# Mutating a minibinder against a YigZ family protein

The target was a YigZ family protein from Lactobacillaceae.

Target sequence: MYLTISQNVFTQELIIKKSRFITHLARIHNEAEAQAFIAQIRKEHYRANHNVFAYVLGDNDEIQRMSDDGEPSGTAGVPILEVLKKNQVHDVVAVVTRYFGGIKLGAGGLIRAYAGAPADTLANVGLVERILQRELHFTIGYNLIDKVQYWLSEHQPSTPTINYTDQVELTIAVTDSEVAAVQNALTNLTQGQIKFTLGDEIFAERPYNE

Starting binder sequence: MVNELPFRVGDDNGPIKLSDGYFYRYYIKDDILYMSRAKKGDESSEKVILEIPKEDYKEFLELIR

A model of the two together, with the target as the first chain:
């Protein structure tokens, strides 16, 4: 499991000493997606003084990139990158667009702004856990569907996928720790009139509260 | 004697493998946050690029620790 932002894309503006700092967050799966998002923001905000970015990719953040985009070296990209890492988010790009408002911030002010803006934006969008699950496929007779569906509604948070053929084919998502217990319960419920197949791994998302 | 604080803040991987061709690190000494940069593969090229006083770096550190 890992943390990411609750939305695919999220944007927030803050005003600091009359400068506009617009933070754009996006989920990414590879560097091509990160670069495409950065290019999109730079095109939309071509009149901005700076479109600074940072991103992290991979389970161990083995790919980390940043740019100061004309801000003094070290004042913008590194702060953004460190905020992403402190929040333990993965596979996220942050672009911070700055329109200068007439008041110089100095190196210390820039470091605070370029850390503060993405930190506040991550807090506002919220994080989710992506939880690894496994599909459990099973087949039952039509005479059992109401009983099984009722049991699932009481004991399983995920909505089953149901396919009606000459039998009823169901798919649910469970964690590895739940597989045996769910199989046993459904076997007892159906008096053994059930066949299981384990399917693919998938991710579920739930709000992160820590 | 000068009491030096930890030379790295916020990066479990040490110098990050950044694709911009540089490594960055920072440390605090005598209430100044120093940020240095080195060309990847050439640690002797490391030089300080920023010096940030305590009143300015304190909030930053709180956001990244």
């Amino acid at each position: 499991m890992y943390l990411t932002i609750s939305q695919n894309v999220f944007t927030q503006e803050l005003i600091i000493k009359k400068s506009r700092f617009i933070t754009h967050l996006a989920r990414i799966h590879n560097e091509a997606e990160a670069q495409a998002f950065i290019a999109q923001i730079r095109k939309e905000h071509y009149r901005a003084n700076h479109n600074v970015f940072a991103y992290v990719l991979g389970d161990n953040d083995e790919i980390q990139r940043m740019s100061d985009d004309g801000e003094p070296s070290g004042t913008a990209g590194v702060p953004i990158l460190e905020v992403l890492k402190k929040n333990q988010v993965h596979d996220v790009v942050a672009v911070v667009t700055r329109y200068f408002g007439g008041i110089k911030l100095g190196a210390g002010g820039l470091i605070r702004a370029y850390a503060g803006a993405p930190a506040d934006t991550l807090a506002n969008v919220g994080l989710v856990e992506r939880i690894l699950q496994r599909e459990l496929h099973f087949t039952i007779g039509y005479n059992l569907i109401d009983k099984v569906q009722y049991w699932l509604s009481e004991h399983q948070p995920s909505t089953p996928t149901i396919n009606y053929t000459d039998q009823v084919e169901l798919t649910i998502a469970v964690t590895d720790s739940e597989v045996a217990a769910v199989q046993n319960a459904l076997t007892n419920l159906t008096q053994g009139q059930i066949k299981f197949t384990l399917g693919d791994e998938i991710f579920a998302e739930r709000p992160y509260n820590e | 004697m000068v009491n030096e604080l930890p030379f790295r803040v916020g990066d479990d991987n040490g110098p990050i493998k950044l694709s911009d061709g540089y490594f960055y690190r920072y440390y605090i000494k005598d209430d100044i946050l120093y940020m240095s940069r080195a060309k990847k593969g050439d640690e002797s090229s490391e030089k300080v690029i920023l010096e940030i006083p305590k009143e300015d770096y304190k909030e930053f550190l709180e956001l990244i620790r």

Every structure and outcome here was computed, and none was tested in the laboratory.

## Round 1: K to E at position 17

Changing K to E at binder position 17 was predicted to be tolerated, with no clear gain. In this loop, K17 had only grazed target Q64, whereas E17 formed a salt bridge with target R65. Exposed charge pairs often add little, because water competes for both partners. The starting binder remained the template, the best design so far and the basis for the next mutation.

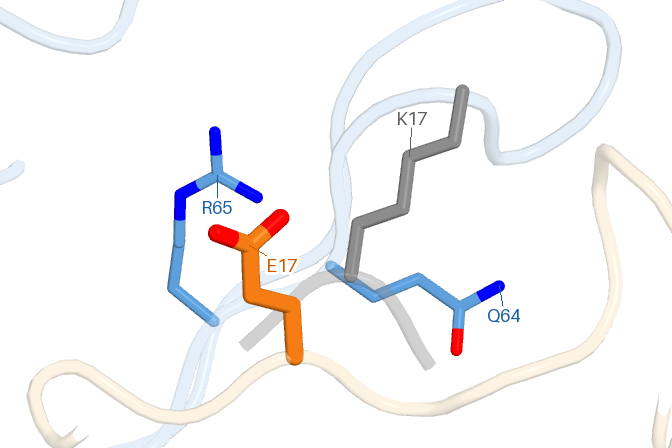
K to E at position 17, with the old binder laid onto the new pose, the old side chain gray, the new one orange, and target Q64 and R65 blue. These views use one predicted model apiece and draw its polar contacts as dashes; some don't hold up in repeat predictions, and the text doesn't count them.

## Round 2: L to Y at position 18, F to V at position 60

Pairing L to Y at position 18 with F to V at position 60 came out behind in the prediction. Loop residue L18 had brushed target Q64, while F60, on the binder's helix, lay against target P79, I111 and A115. The variant could not be placed reliably. Valine may have underfilled that nonpolar patch, but neither mutation was tested alone.

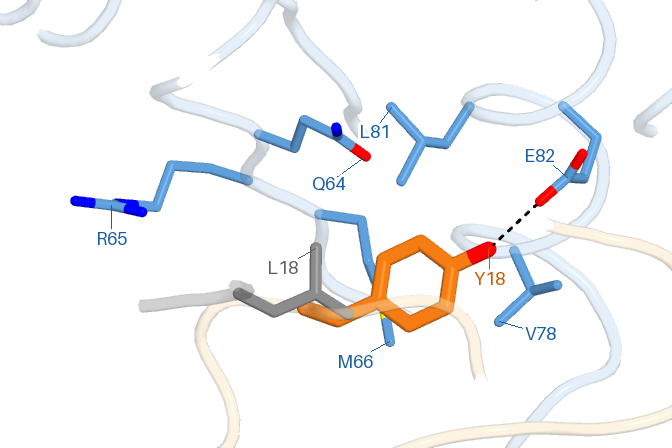
L to Y at position 18, with target residues including Q64, R65 and M66.

## Round 3: I to W at position 64

Mutating I to W at position 64 was expected to reduce affinity sharply. Near the end of the binder's helix, I64 had rested on target E82. No dependable pose emerged for W64, so crowding by its large rings is only a guess.

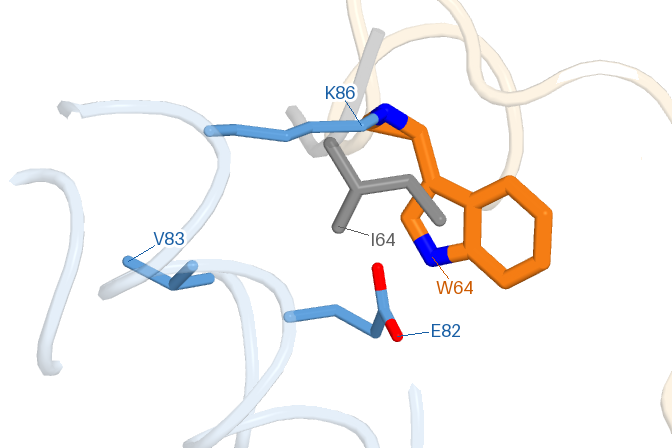
I to W at position 64, with target E82, V83 and K86.

## Round 4: L to K at position 18, L to T at position 50

Together, L to K at position 18 and L to T at position 50 were predicted to be damaging. K18 lost leucine's faint touch on target Q64. On the binder's third strand, L50 had covered target G74 and T75, but T50 only skimmed target S73 and A107. A shorter, polar side chain probably covered this surface less well, though K18 may also have contributed.

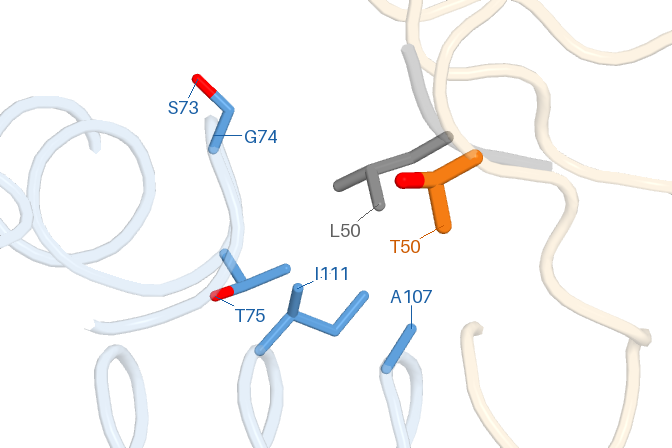
L to T at position 50, with target S73, G74, T75, A107 and I111.

## Round 5: K to Q at position 17, Y to D at position 24

The variant with K to Q at position 17 and Y to D at position 24 fell far behind in the prediction. K17 had scarcely reached target Q64, whereas Y24, on the binder's first strand, sat against target M66 and V78. The new pose was uncertain. Trading a ring for a charge beside nonpolar residues seems the likelier cause, although the two effects were not separated.

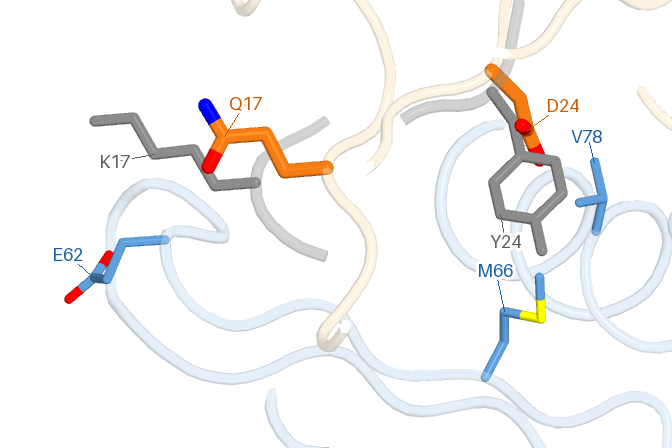
Y to D at position 24 and K to Q at position 17, with target E62, M66 and V78.

## Round 6: L to D at position 63

Affinity was expected to drop with L to D at position 63. From the binder's helix, L63 had leaned on target A115. The variant had no trustworthy pose, but alanine's methyl group would offer a carboxylate little in return for shedding water.

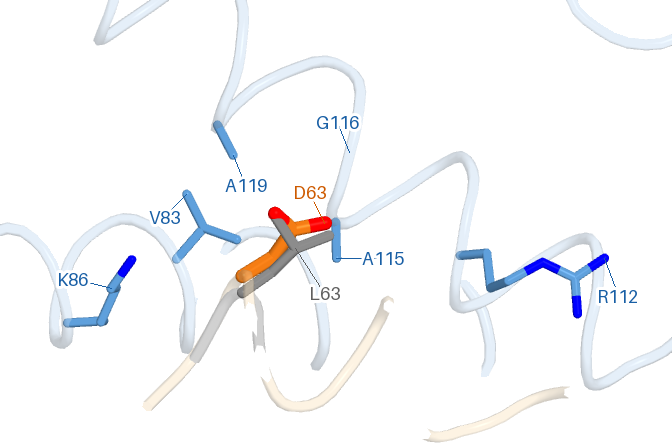
L to D at position 63, with target residues including A115, G116 and A119.

## Round 7: Y to W at position 26

Changing Y to W at position 26 was predicted to be advantageous, and W26 entered the template. Like tyrosine, this first-strand residue both lay against target E82 and hydrogen-bonded to it. Elsewhere, binder D56 gained a backbone hydrogen bond to target R112, and binder I52 lost contact with target G108. The broader ring may have fitted more snugly, though its unchanged contacts do not explain the gain.

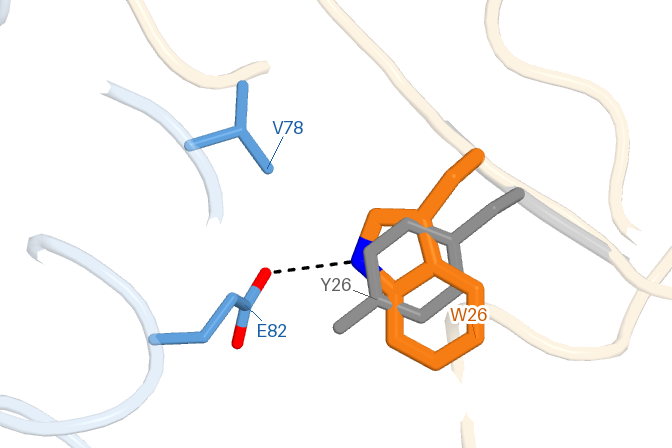
Y to W at position 26, with target V78 and E82.

## Round 8: K to E at position 17

On the new template, K to E at position 17 came out level in the prediction and was not kept. K17 had no stable partner here, and E17 barely reached target Q64. The binder shifted, bringing its S19 against target R65 but taking its Y24 off target G74, among other exchanges that may have cancelled out.

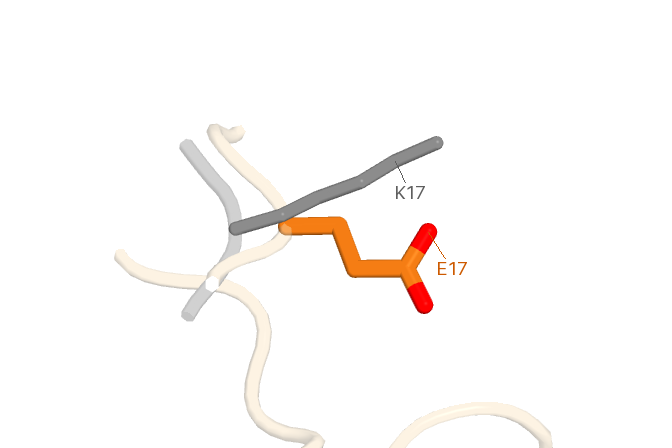
K to E at position 17, with the old binder laid onto the new pose and no target residue near enough to draw.

## Round 9: I to V at position 64

Mutating I to V at position 64 was expected to enhance affinity, so V64 was carried forward. I64 had touched target E82 and V83 in this template, while V64 kept only E82. A lost contact does not explain an improvement, but alongside the tryptophan result it suggests that room here was limited.

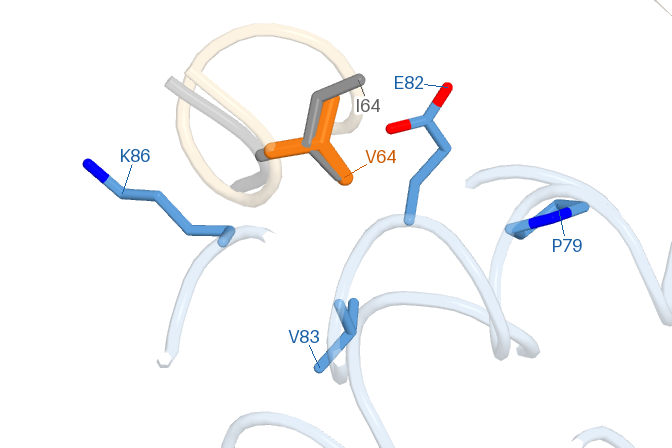
I to V at position 64, with target P79, E82, V83 and K86.

## Round 10: F to W at position 60

The mutation F to W at position 60 was predicted to be severely damaging. W60 retained phenylalanine's contacts with target P79, I111 and A115 and added E82. However, binder F7, I16 and I52 came away from target V78, Q35 and A107, respectively. The larger ring may have propped the surfaces apart, so a residue can gain contacts at the expense of the wider interface.

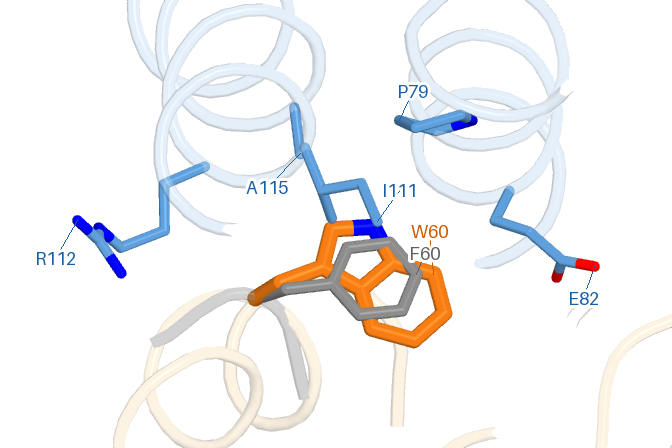
F to W at position 60, with target P79, E82, I111, R112 and A115.

## Round 11: L to K at position 18, W to S at position 26

Combining L to K at position 18 with W to S at position 26 was expected to reduce affinity greatly. L18 had by now settled against target F53 and R65, whereas K18 only brushed target R65 and M66. S26 lost tryptophan's packing and hydrogen bond with target E82, and the binder shifted. Serine was probably too short to reach, though either mutation could have been costly.

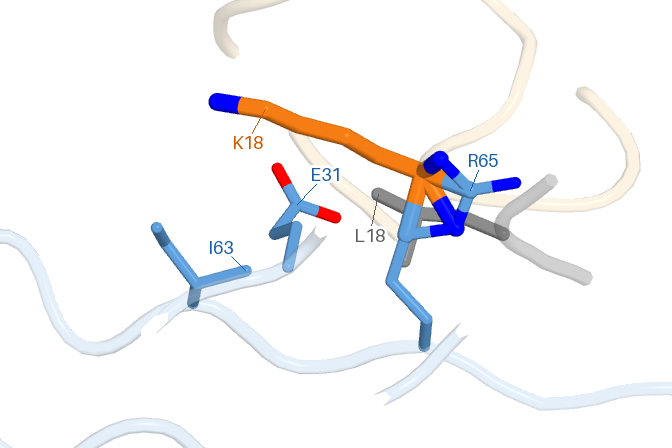
L to K at position 18, with target E31, I63 and R65 and the old binder laid onto the new pose.

## Round 12: I to T at position 52

With I to T at position 52, the design came out far behind in the prediction. On the third strand, I52 had nestled against target A107 and I111, while T52 made only glancing contact with target G108 and I111. Threonine branches like isoleucine, so the missing nonpolar bulk or the added hydroxyl was probably responsible.

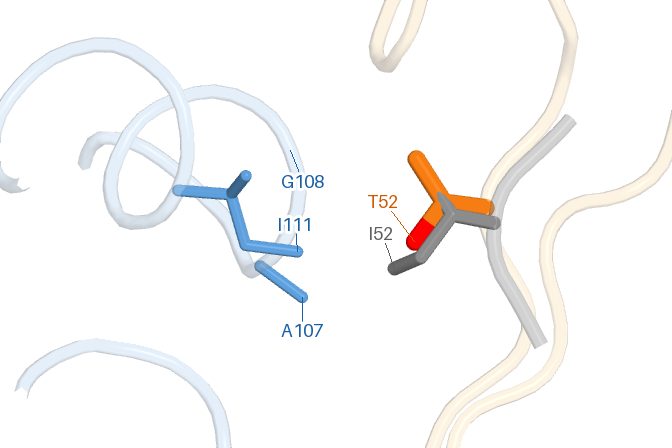
I to T at position 52, with target A107, G108 and I111.

## Round 13: K to E at position 17, L to G at position 18

Making K to E at position 17 together with L to G at position 18 came out far ahead in the prediction, and both joined the template. Previously, K17 had grazed target F53, and L18 had lain on target F53 and R65. In the shifted pose, G18 hardly touched target M66, but E17 formed backbone-to-backbone hydrogen bonds with target Q64 and M66, plus packing and a salt bridge with target R65. Binder G14 and S19 added hydrogen bonds to target Q64 and S67, while binder F7 and V9 lost contacts.

Glycine's flexibility may have let the loop lie along this target strand. E17 alone had been neutral on earlier templates, but G18 was never tried alone, so the credit belongs to the pair.

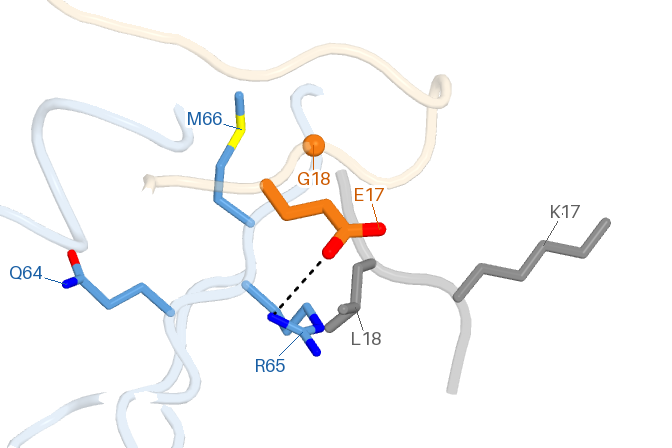
K to E at position 17 and L to G at position 18, with target Q64, R65 and M66 and the old binder laid onto the new pose.

## Round 14: P to I at position 15, E to L at position 59

Introducing P to I at position 15 and E to L at position 59 was predicted to be highly damaging. On the helix, L59 still touched target R112 but lacked glutamate's salt bridge. In the loop, P15 had skimmed target Q64, and I15 instead skimmed target E82 and K85. Binder G14 and E17 lost their backbone bonds to target Q64. The missing charge, the loss of proline's rigidity, or both could account for the result.

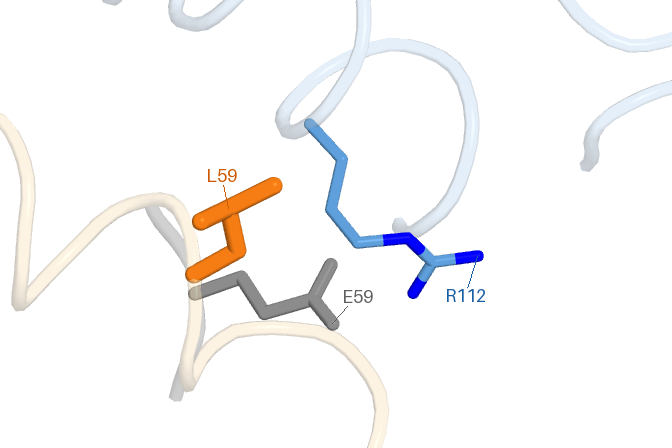
E to L at position 59, with target R112.

## Round 15: M to A at position 35

A steep fall in affinity was expected from M to A at position 35. From the second strand, M35 had reached target G74 and V78, whereas A35 made no lasting contact. Binder W26 left target E82 for V78, P79 and I111, perhaps moving toward the vacated space at the cost of its hydrogen bond.

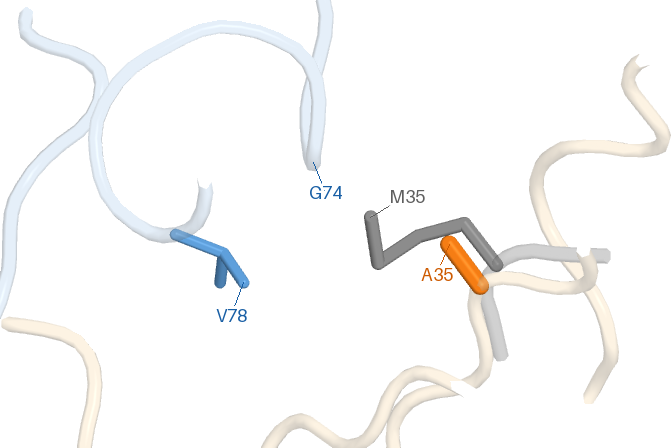
M to A at position 35, with target G74 and V78.

## Round 16: I to E at position 16, L to M at position 50

The pairing of I to E at position 16 and L to M at position 50 ended up far behind in the prediction. Binder I16 had rested on target L81, and binder L50 on target G74 and T75. No reliable pose was found. A charge beside leucine or a more flexible side chain at position 50 might each have hurt.

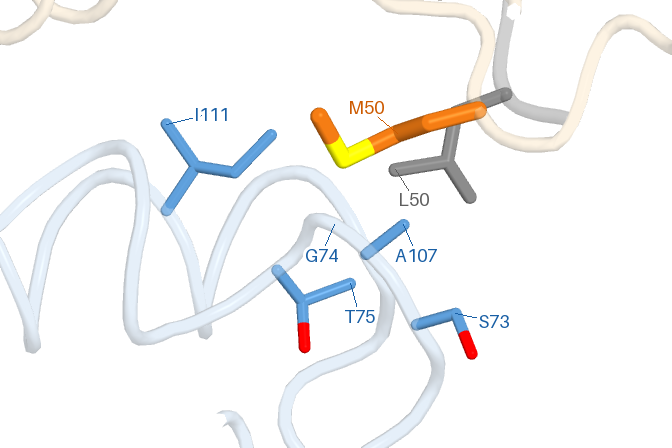
L to M at position 50, with the variant laid onto the earlier pose beside target S73, G74, T75, A107 and I111.

## The resulting design

The best design was the template from round 13, far ahead of the start in the prediction and with a confidently modelled interface. It carried K to E at position 17, L to G at position 18, Y to W at position 26 and I to V at position 64.

Final binder sequence: MVNELPFRVGDDNGPIEGSDGYFYRWYIKDDILYMSRAKKGDESSEKVILEIPKEDYKEFLELVR

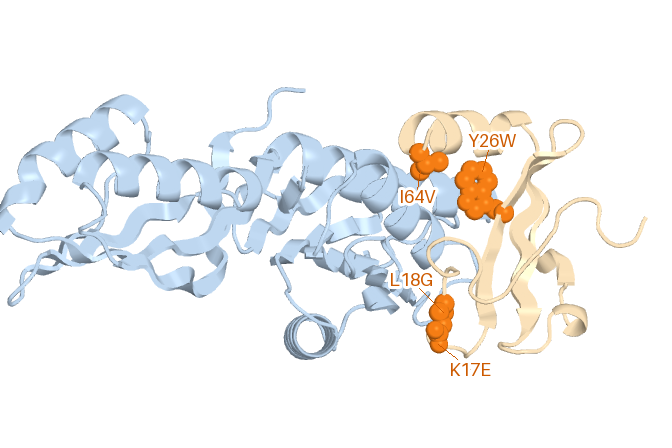
The final complex, with the target pale blue, the binder pale orange and the mutated side chains as orange spheres.

## What this target wants from a binder

The predictions favored a closely fitted nonpolar core. Binder M35 covered target G74 and V78, binder I52 met target A107 and I111, and binder F60 and L63 shared target A115. Binder Y24 and L50 probably belong in this group, though they were changed only in double mutants. Size preferences were local: tryptophan was favored at binder position 26, where it bonded to target E82, but phenylalanine at 60 and valine at 64.

Around that core, the predictions favored a binder loop carrying E17 and G18, with its backbone paired to the target's Q64 to S67 strand. Binder D56 and E59 supplied acidic partners for target R112, although their individual value was not isolated.

The predictions argued against shrinking binder position 35, putting polar or charged residues at 52 or 63, and placing tryptophan at 60 or 64.